# A nanobody against a DUF6950 domain-containing protein

The target is a DUF6950 domain-containing protein from Sphingomonadaceae: MARLLTPAAACSSDAVAHELRHWSTLPFVDGETDCGLSVIAYVERVSGRVLTPRPRYAGKLGGQRFLKRRGGFVAFGDWALGQLGCARCAQPVRGDVGLVDLPGSGLTASLCLGMTAMSDQPWWAARAHFEVMVTAQVPVAAWRVEGDVQCLKP

The starting nanobody, numbered sequentially like the target: EVQLVESGGGLVQPGGSLRLSCAASGVTGFFSSMGWFRQAPGKGREFVATHRREYREYRTNYADSVKGRFTISRDNAGNSVYLQMNSLRAEDTAVYYCLFQPVRLFDDDGEAQYWGQGTQVTVSS

Folding the sequences together gives this model.
Amino acid sequence: MARLLTPAAACSSDAVAHELRHWSTLPFVDGETDCGLSVIAYVERVSGRVLTPRPRYAGKLGGQRFLKRRGGFVAFGDWALGQLGCARCAQPVRGDVGLVDLPGSGLTASLCLGMTAMSDQPWWAARAHFEVMVTAQVPVAAWRVEGDVQCLKP
Amino acid sequence: EVQLVESGGGLVQPGGSLRLSCAASGVTGFFSSMGWFRQAPGKGREFVATHRREYREYRTNYADSVKGRFTISRDNAGNSVYLQMNSLRAEDTAVYYCLFQPVRLFDDDGEAQYWGQGTQVTVSS
Repeated sequence: MARLLTPAAACSSDAVAHELRHWSTLPFVDGETDCGLSVIAYVERVSGRVLTPRPRYAGKLGGQRFLKRRGGFVAFGDWALGQLGCARCAQPVRGDVGLVDLPGSGLTASLCLGMTAMSDQPWWAARAHFEVMVTAQVPVAAWRVEGDVQCLKP
Repeated sequence: EVQLVESGGGLVQPGGSLRLSCAASGVTGFFSSMGWFRQAPGKGREFVATHRREYREYRTNYADSVKGRFTISRDNAGNSVYLQMNSLRAEDTAVYYCLFQPVRLFDDDGEAQYWGQGTQVTVSS
């Protein structure tokens, strides 16, 4: 798998690690930097593509209505990530993205962290207001992220 | 450096009990798996039990051969894991190894696995 590449001398981590550090410095704002838009922004940075038109909604309820009008989160993901060059995949690896079902949050957009020896399911990191939620599960849907997944700008 | 130290092994009669402990030091990261594997003479290392810590929950899993007899638990800090072994049988005789595997968030060096040196369990009349 080419998604876990050694970073260049100016970088110390892969695209996933860089994005997780970026999330730690970025306020969580529904309609701007929520879980879905944060994952879209990650894919935009890795792929070099830009989603057009940009999703527009206000607040958590506005986001839920936006997704409902688009046929749900999976259907929206197919449209958005398809435009960014990502196809659905059955066996996600580190650097791919997906939708996982979390208690209290429901469907949540996430980054795949890859497999570990003691888990028969991939690990996922999802953005939340105060923390990153980490879980291992079979995703509701996953998409292969193509592009430069090695080092991004620090 | 991550180090794992197992203890609690020994000689016990069939039907007896032992409690294994594994203390981890140098550990970082909250999200991780800890568990036990065992190796009998002339056999490969086999899975016994695992404790996986996730966001606001944990999961345990056991090999079929030990279900109902063995219980894995983990302290509140998550740096130690325990294996309560009840109703021991001769077939449980093995070296028991502790395994620690963190979830890789930031390190791109691949998957890290840390093994203890093992503790001998002998079930003999």

All structures and outcomes here are computed, not measured, so real binding may differ.

## Contacts from the CDR loops

The first candidate is E54L. In CDR2, Glu54 rests against target Trp123, Thr135 and Ala136, hydrogen bonding to Thr135 and the Ala136 backbone. Computationally, it binds far worse than the parent sequence. No reliable complex emerges, probably because leucine cannot supply those side-chain hydrogen bonds.

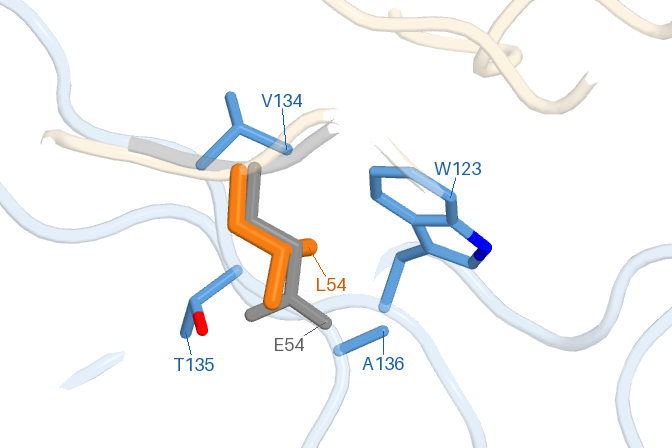
E54L near target Trp123, Thr135 and Ala136, with the old side chain gray, the new one orange and target residues blue. The close-ups each come from a single predicted structure, whose polar contacts are dashed; the text counts only contacts that most of the models share.

L105D changes a CDR3 leucine that lies against target Leu20 and Leu113 and bonds to Arg94 through its backbone. In silico, it should lower affinity sharply. The binder finds no convincing position, plausibly because burying a carboxylate among leucines is costly.

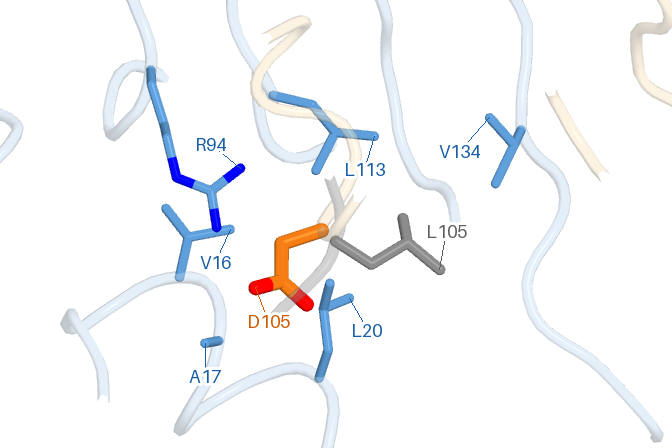
L105D overlaid on the parent pose, near target Leu20, Arg94 and Leu113.

Next, F30R comes with E54Q. Phe30, in CDR1, has no consistent partner, while Glu54 bonds to target Thr135 and Ala136. The predicted interface binds better, and this becomes the parent sequence. Arg30 forms a salt bridge with target Glu131, and Gln54 keeps the hydrogen bonds without the charge. Either mutation could account for the gain.

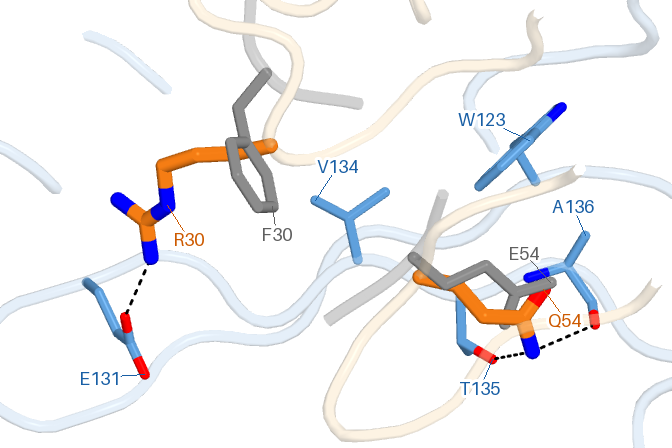
F30R and E54Q with target Trp123, Glu131, Thr135 and Ala136.

S33M lengthens a CDR1 serine that touches target Met118. Predicted affinity is conserved, and the parent stays. Methionine meets the same residue while binder Gln101 loses contact with target Ala117, so the extra bulk seems to buy little.

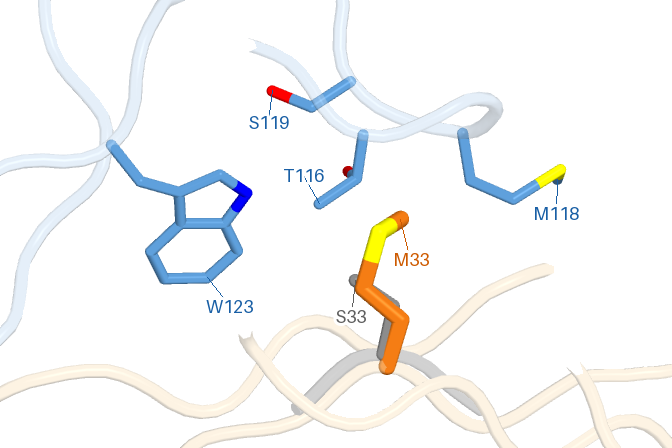
S33M beside target Met118 and Trp123.

## The loops around target Pro103 and Arg94

R53S and Y55P arrive together in CDR2. Arg53 only grazes target Trp123, whereas Tyr55 lies against Pro103 and Met133 and pairs its backbone with Val134. The pair appears to compromise predicted binding severely, leaving no credible pose. Proline lacks both the aromatic ring and a backbone NH, making it the likelier cause, though the mutations are not separated.

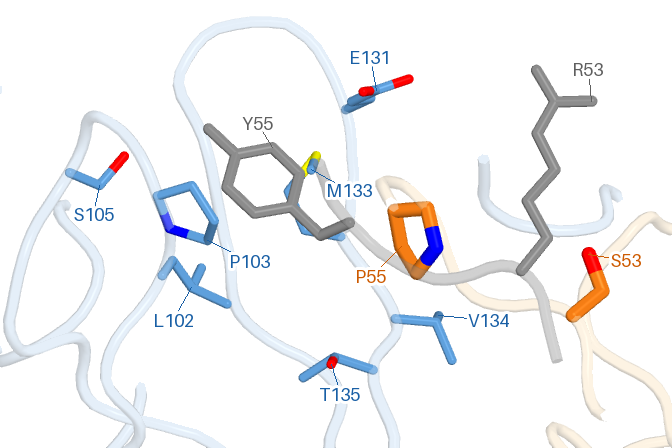
R53S and Y55P with target Pro103, Met133 and Val134.

Another candidate combines R56P and R104T. Arg56, in CDR2, contacts target Pro103. Arg104, in CDR3, hydrogen bonds to target Ser13 and lies against Arg94 despite their like charges, also bonding to it through the backbone. Modelling suggests much poorer binding, with no dependable placement. Losing either long side chain could be responsible.

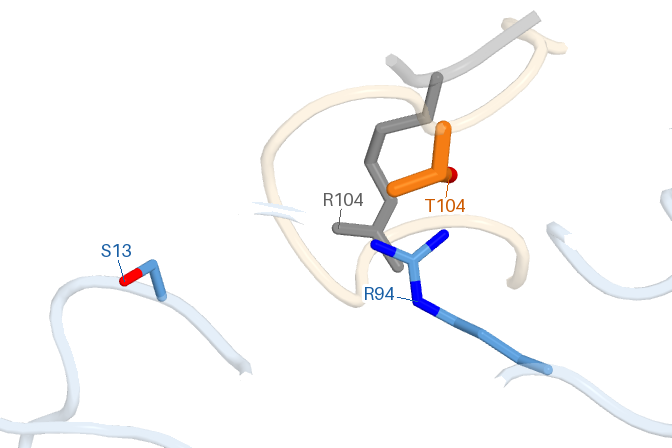
R104T near target Ser13 and Arg94.

R56I alters only the arginine that meets target Pro103. Computationally, this binder compares very unfavorably with the parent sequence and does not dock convincingly. A short, branched side chain may lack arginine's reach, but that contact alone hardly explains so large a loss.

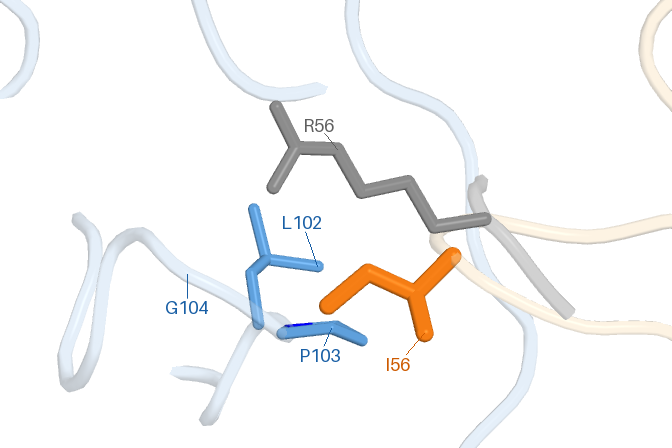
R56I overlaid on the parent pose, near target Leu102, Pro103 and Gly104.

Y55I replaces the tyrosine lying against target Pro103 and Met133. In silico, affinity should fall steeply, and the pose is uncertain. Isoleucine can still make backbone hydrogen bonds, so the broad tyrosine side chain itself probably matters.

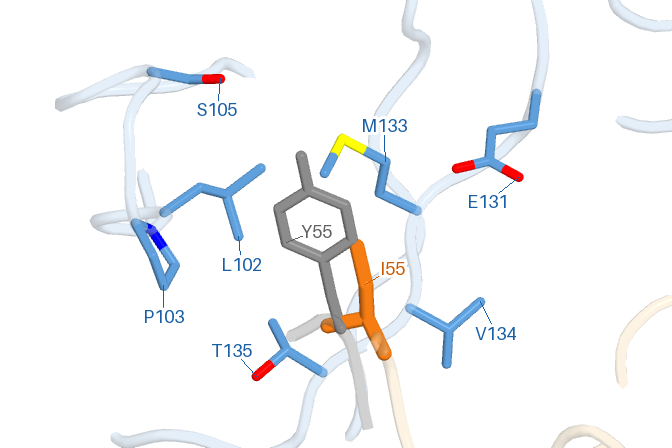
Y55I with target Pro103, Met133 and Val134.

R104G removes the side chain that contacts target Ser13 and Arg94. The modelled interface binds far worse. The backbone bond to Arg94 survives, but the packing and the Ser13 bond go. These seem to outweigh any relief from charge repulsion, and glycine may also loosen the loop.

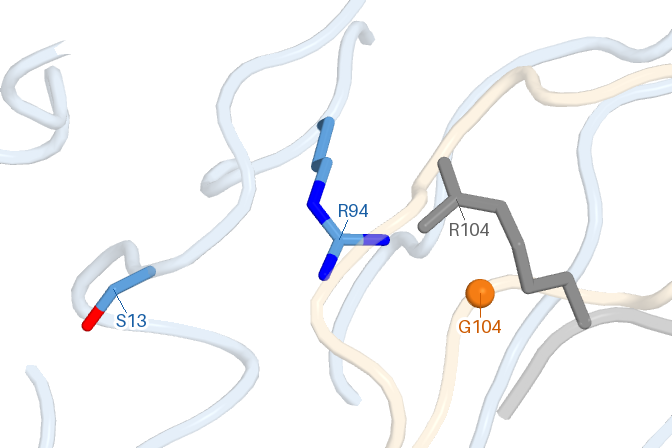
R104G beside target Ser13 and Arg94.

## Target Val134 and the N-terminal region

F31Y adds a hydroxyl to the CDR1 ring resting on target Val134. Predicted affinity improves, and the mutation joins the parent sequence. Tyr31 keeps that contact and shows no new hydrogen bond, so the contacts do not explain the gain.

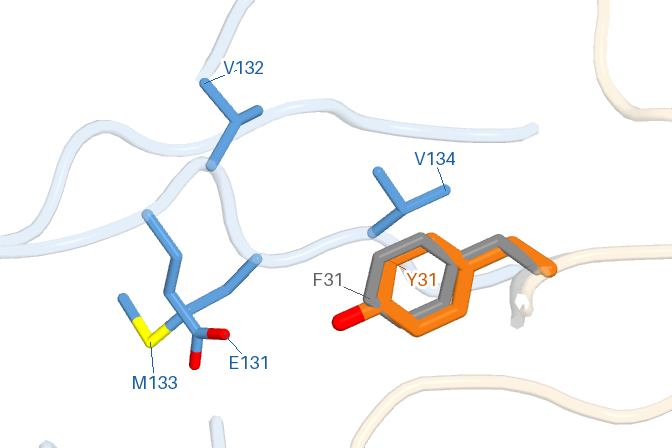
F31Y along target residues Glu131 to Val134.

D108L changes a CDR3 aspartate that brushes target Ser12 and Arg21. It appears neutral in the prediction and is not kept. Leu108 lies along target Ser12, Ser13 and Asp14, pairing backbones with Ser12. Binder Gln101, Leu105 and Phe106 also gain contacts, but Arg104 loses its Arg94 packing and a salt bridge it makes to Asp14 in this parent. The gains and losses may cancel.

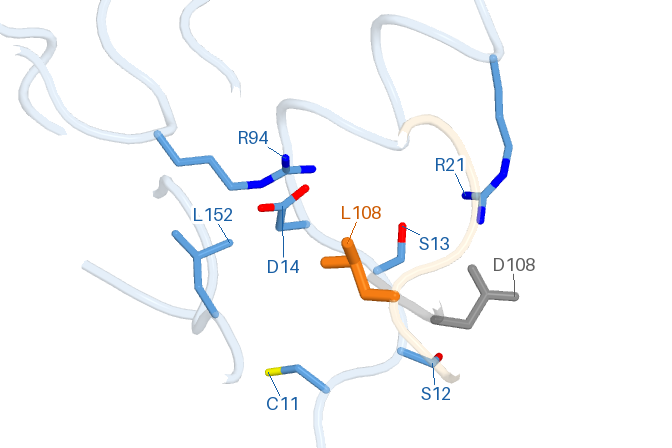
D108L near target Ser12, Ser13, Asp14 and Arg21.

Y31M swaps the ring on target Val134 for a flexible chain. The calculation suggests much poorer binding, and no trustworthy complex forms. Since phenylalanine and tyrosine both hold this contact, aromatic shape probably counts for more than hydrophobicity alone.

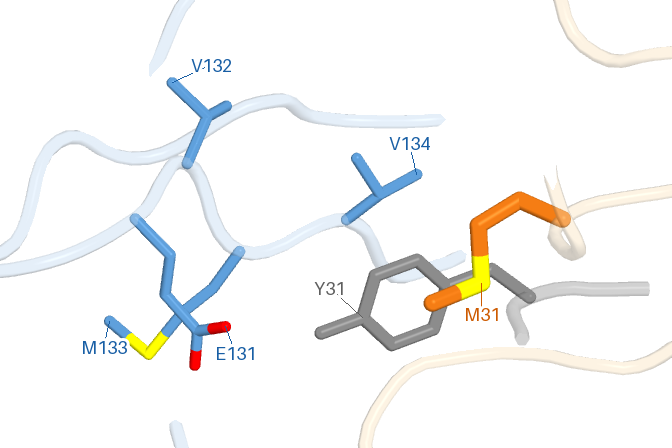
Y31M beside target Met133 and Val134.

## Target Met118 and Arg21

L99I shifts the branch point of a CDR3 leucine touching target Met118. Computationally, it binds comparably to the parent sequence, which stays. Ile99 keeps the contact and binder Gln101 now also meets Met118, suggesting latitude in shape here.

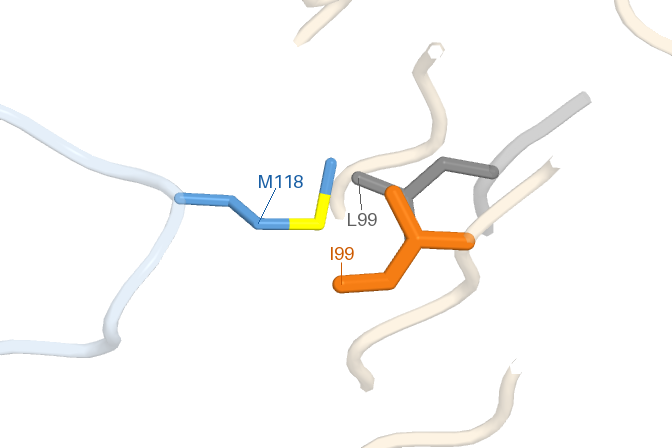
L99I against target Met118.

M34Y is paired with L99V. Met34, in CDR1, only skims target Met118, while Leu99 sits against it. In silico, the pair should not appreciably alter affinity, and neither is retained. Tyr34 stays peripheral and Val99 still reaches Met118, which probably explains the tolerance.

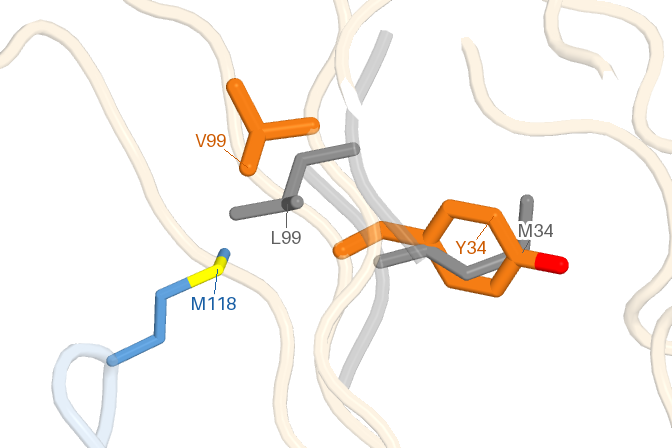
M34Y and L99V around target Met118.

Q101E puts a charge on a CDR3 glutamine that contacts target Thr116 and Ala117 and bonds to the backbone of Ala117 and Met118. The predicted interface binds better, giving a new parent sequence. Glu101 keeps these interactions, adds a hydrogen bond to Thr116 and packs against Met118. A carboxylate likely suits this cluster of backbone NH and hydroxyl donors.

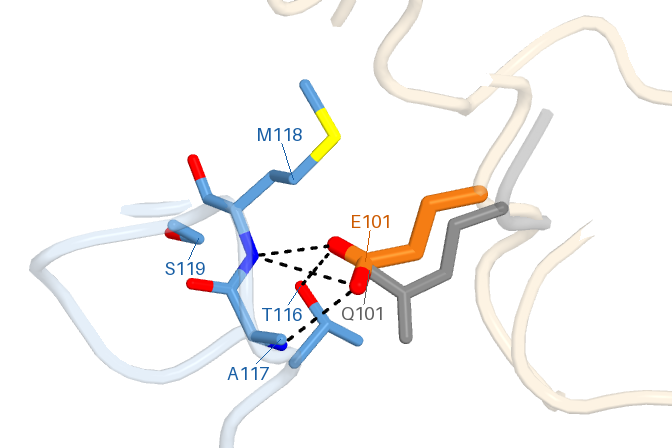
Q101E with target Thr116, Ala117 and Met118.

D107E extends a CDR3 aspartate that scarcely reaches target Arg21. Predicted affinity is conserved, so the parent stands. Glu107 contacts target Ser13 and forms a salt bridge with Arg21, but water may compete with that pairing and leave little net benefit.

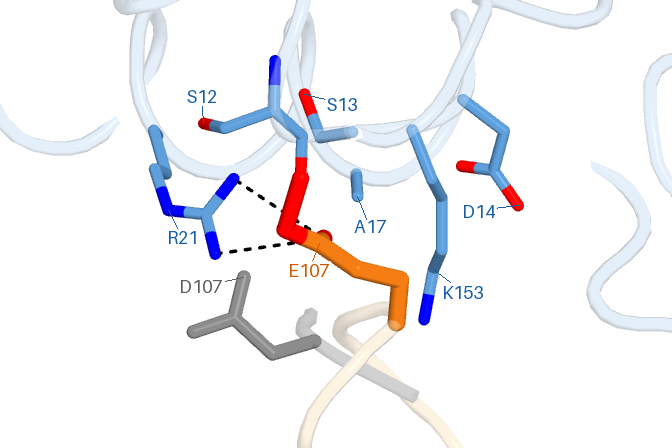
D107E near target Ser13 and Arg21.

S33R comes with R53K. In this parent, Ser33 lightly touches target Met118 and Trp123, and Arg53 grazes Trp123. The pair appears to weaken predicted binding greatly and is dropped. Lys53 stays marginal, while Arg33 presses against target Met118 and Ser119 and bonds to the Met118 backbone. However, binder Arg52 loses a hydrogen bond to Ser119, and Glu101 loses its packing on Ala117. Arg33 may disturb its neighbors, though neither mutation is tested alone.

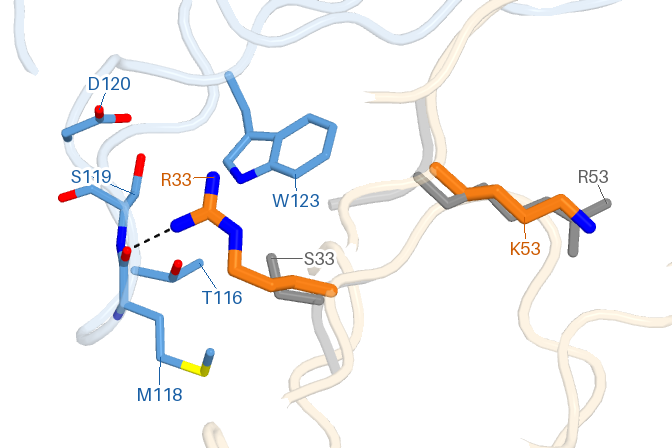
S33R and R53K with target Met118, Ser119 and Trp123.

## The overall interface

The best design carries F30R, F31Y, E54Q and Q101E. It is predicted to bind far better than the start, with a confidently modelled interface.

Its sequence is: EVQLVESGGGLVQPGGSLRLSCAASGVTGRYSSMGWFRQAPGKGREFVATHRRQYREYRTNYADSVKGRFTISRDNAGNSVYLQMNSLRAEDTAVYYCLFEPVRLFDDDGEAQYWGQGTQVTVSS

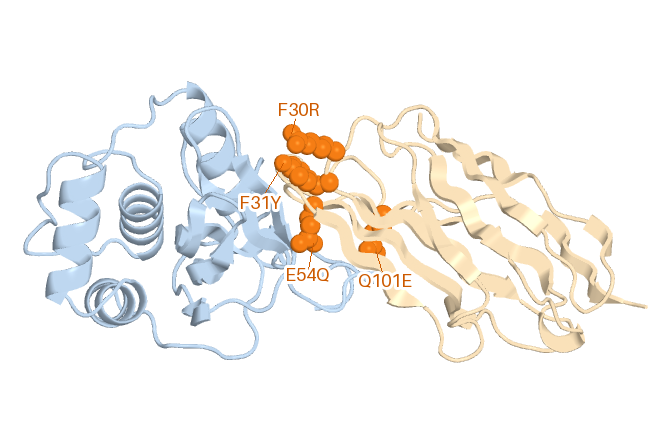
The final complex, with the target pale blue, the binder pale orange and side chains that differ from the start as orange spheres.

In CDR1 and CDR2, the predictions favor an aromatic ring at binder position 31, preferably tyrosine, against target Val134, with Tyr55 and Arg56 against Pro103. Position 54 needs a hydrogen-bonding side chain for target Thr135 and Ala136. Glutamine there is favored together with Arg30, which reaches target Glu131. Binder Arg52 contacts target Ser119, Asp120 and Trp123, but is never varied.

In CDR3, they favor glutamate at 101 for the target's Thr116 to Met118 loop, arginine at 104 beside Arg94, and leucine at 105 against Leu20 and Leu113. Position 99 accepts leucine, isoleucine or valine against target Met118, and the mutations tried at 107 and 108 add contacts without predicted benefit.

The predictions argue against losing the rings at binder positions 31 and 55, shortening the arginines at 56 and 104, placing leucine at 54 or aspartate at 105, and combining Arg33 with Lys53.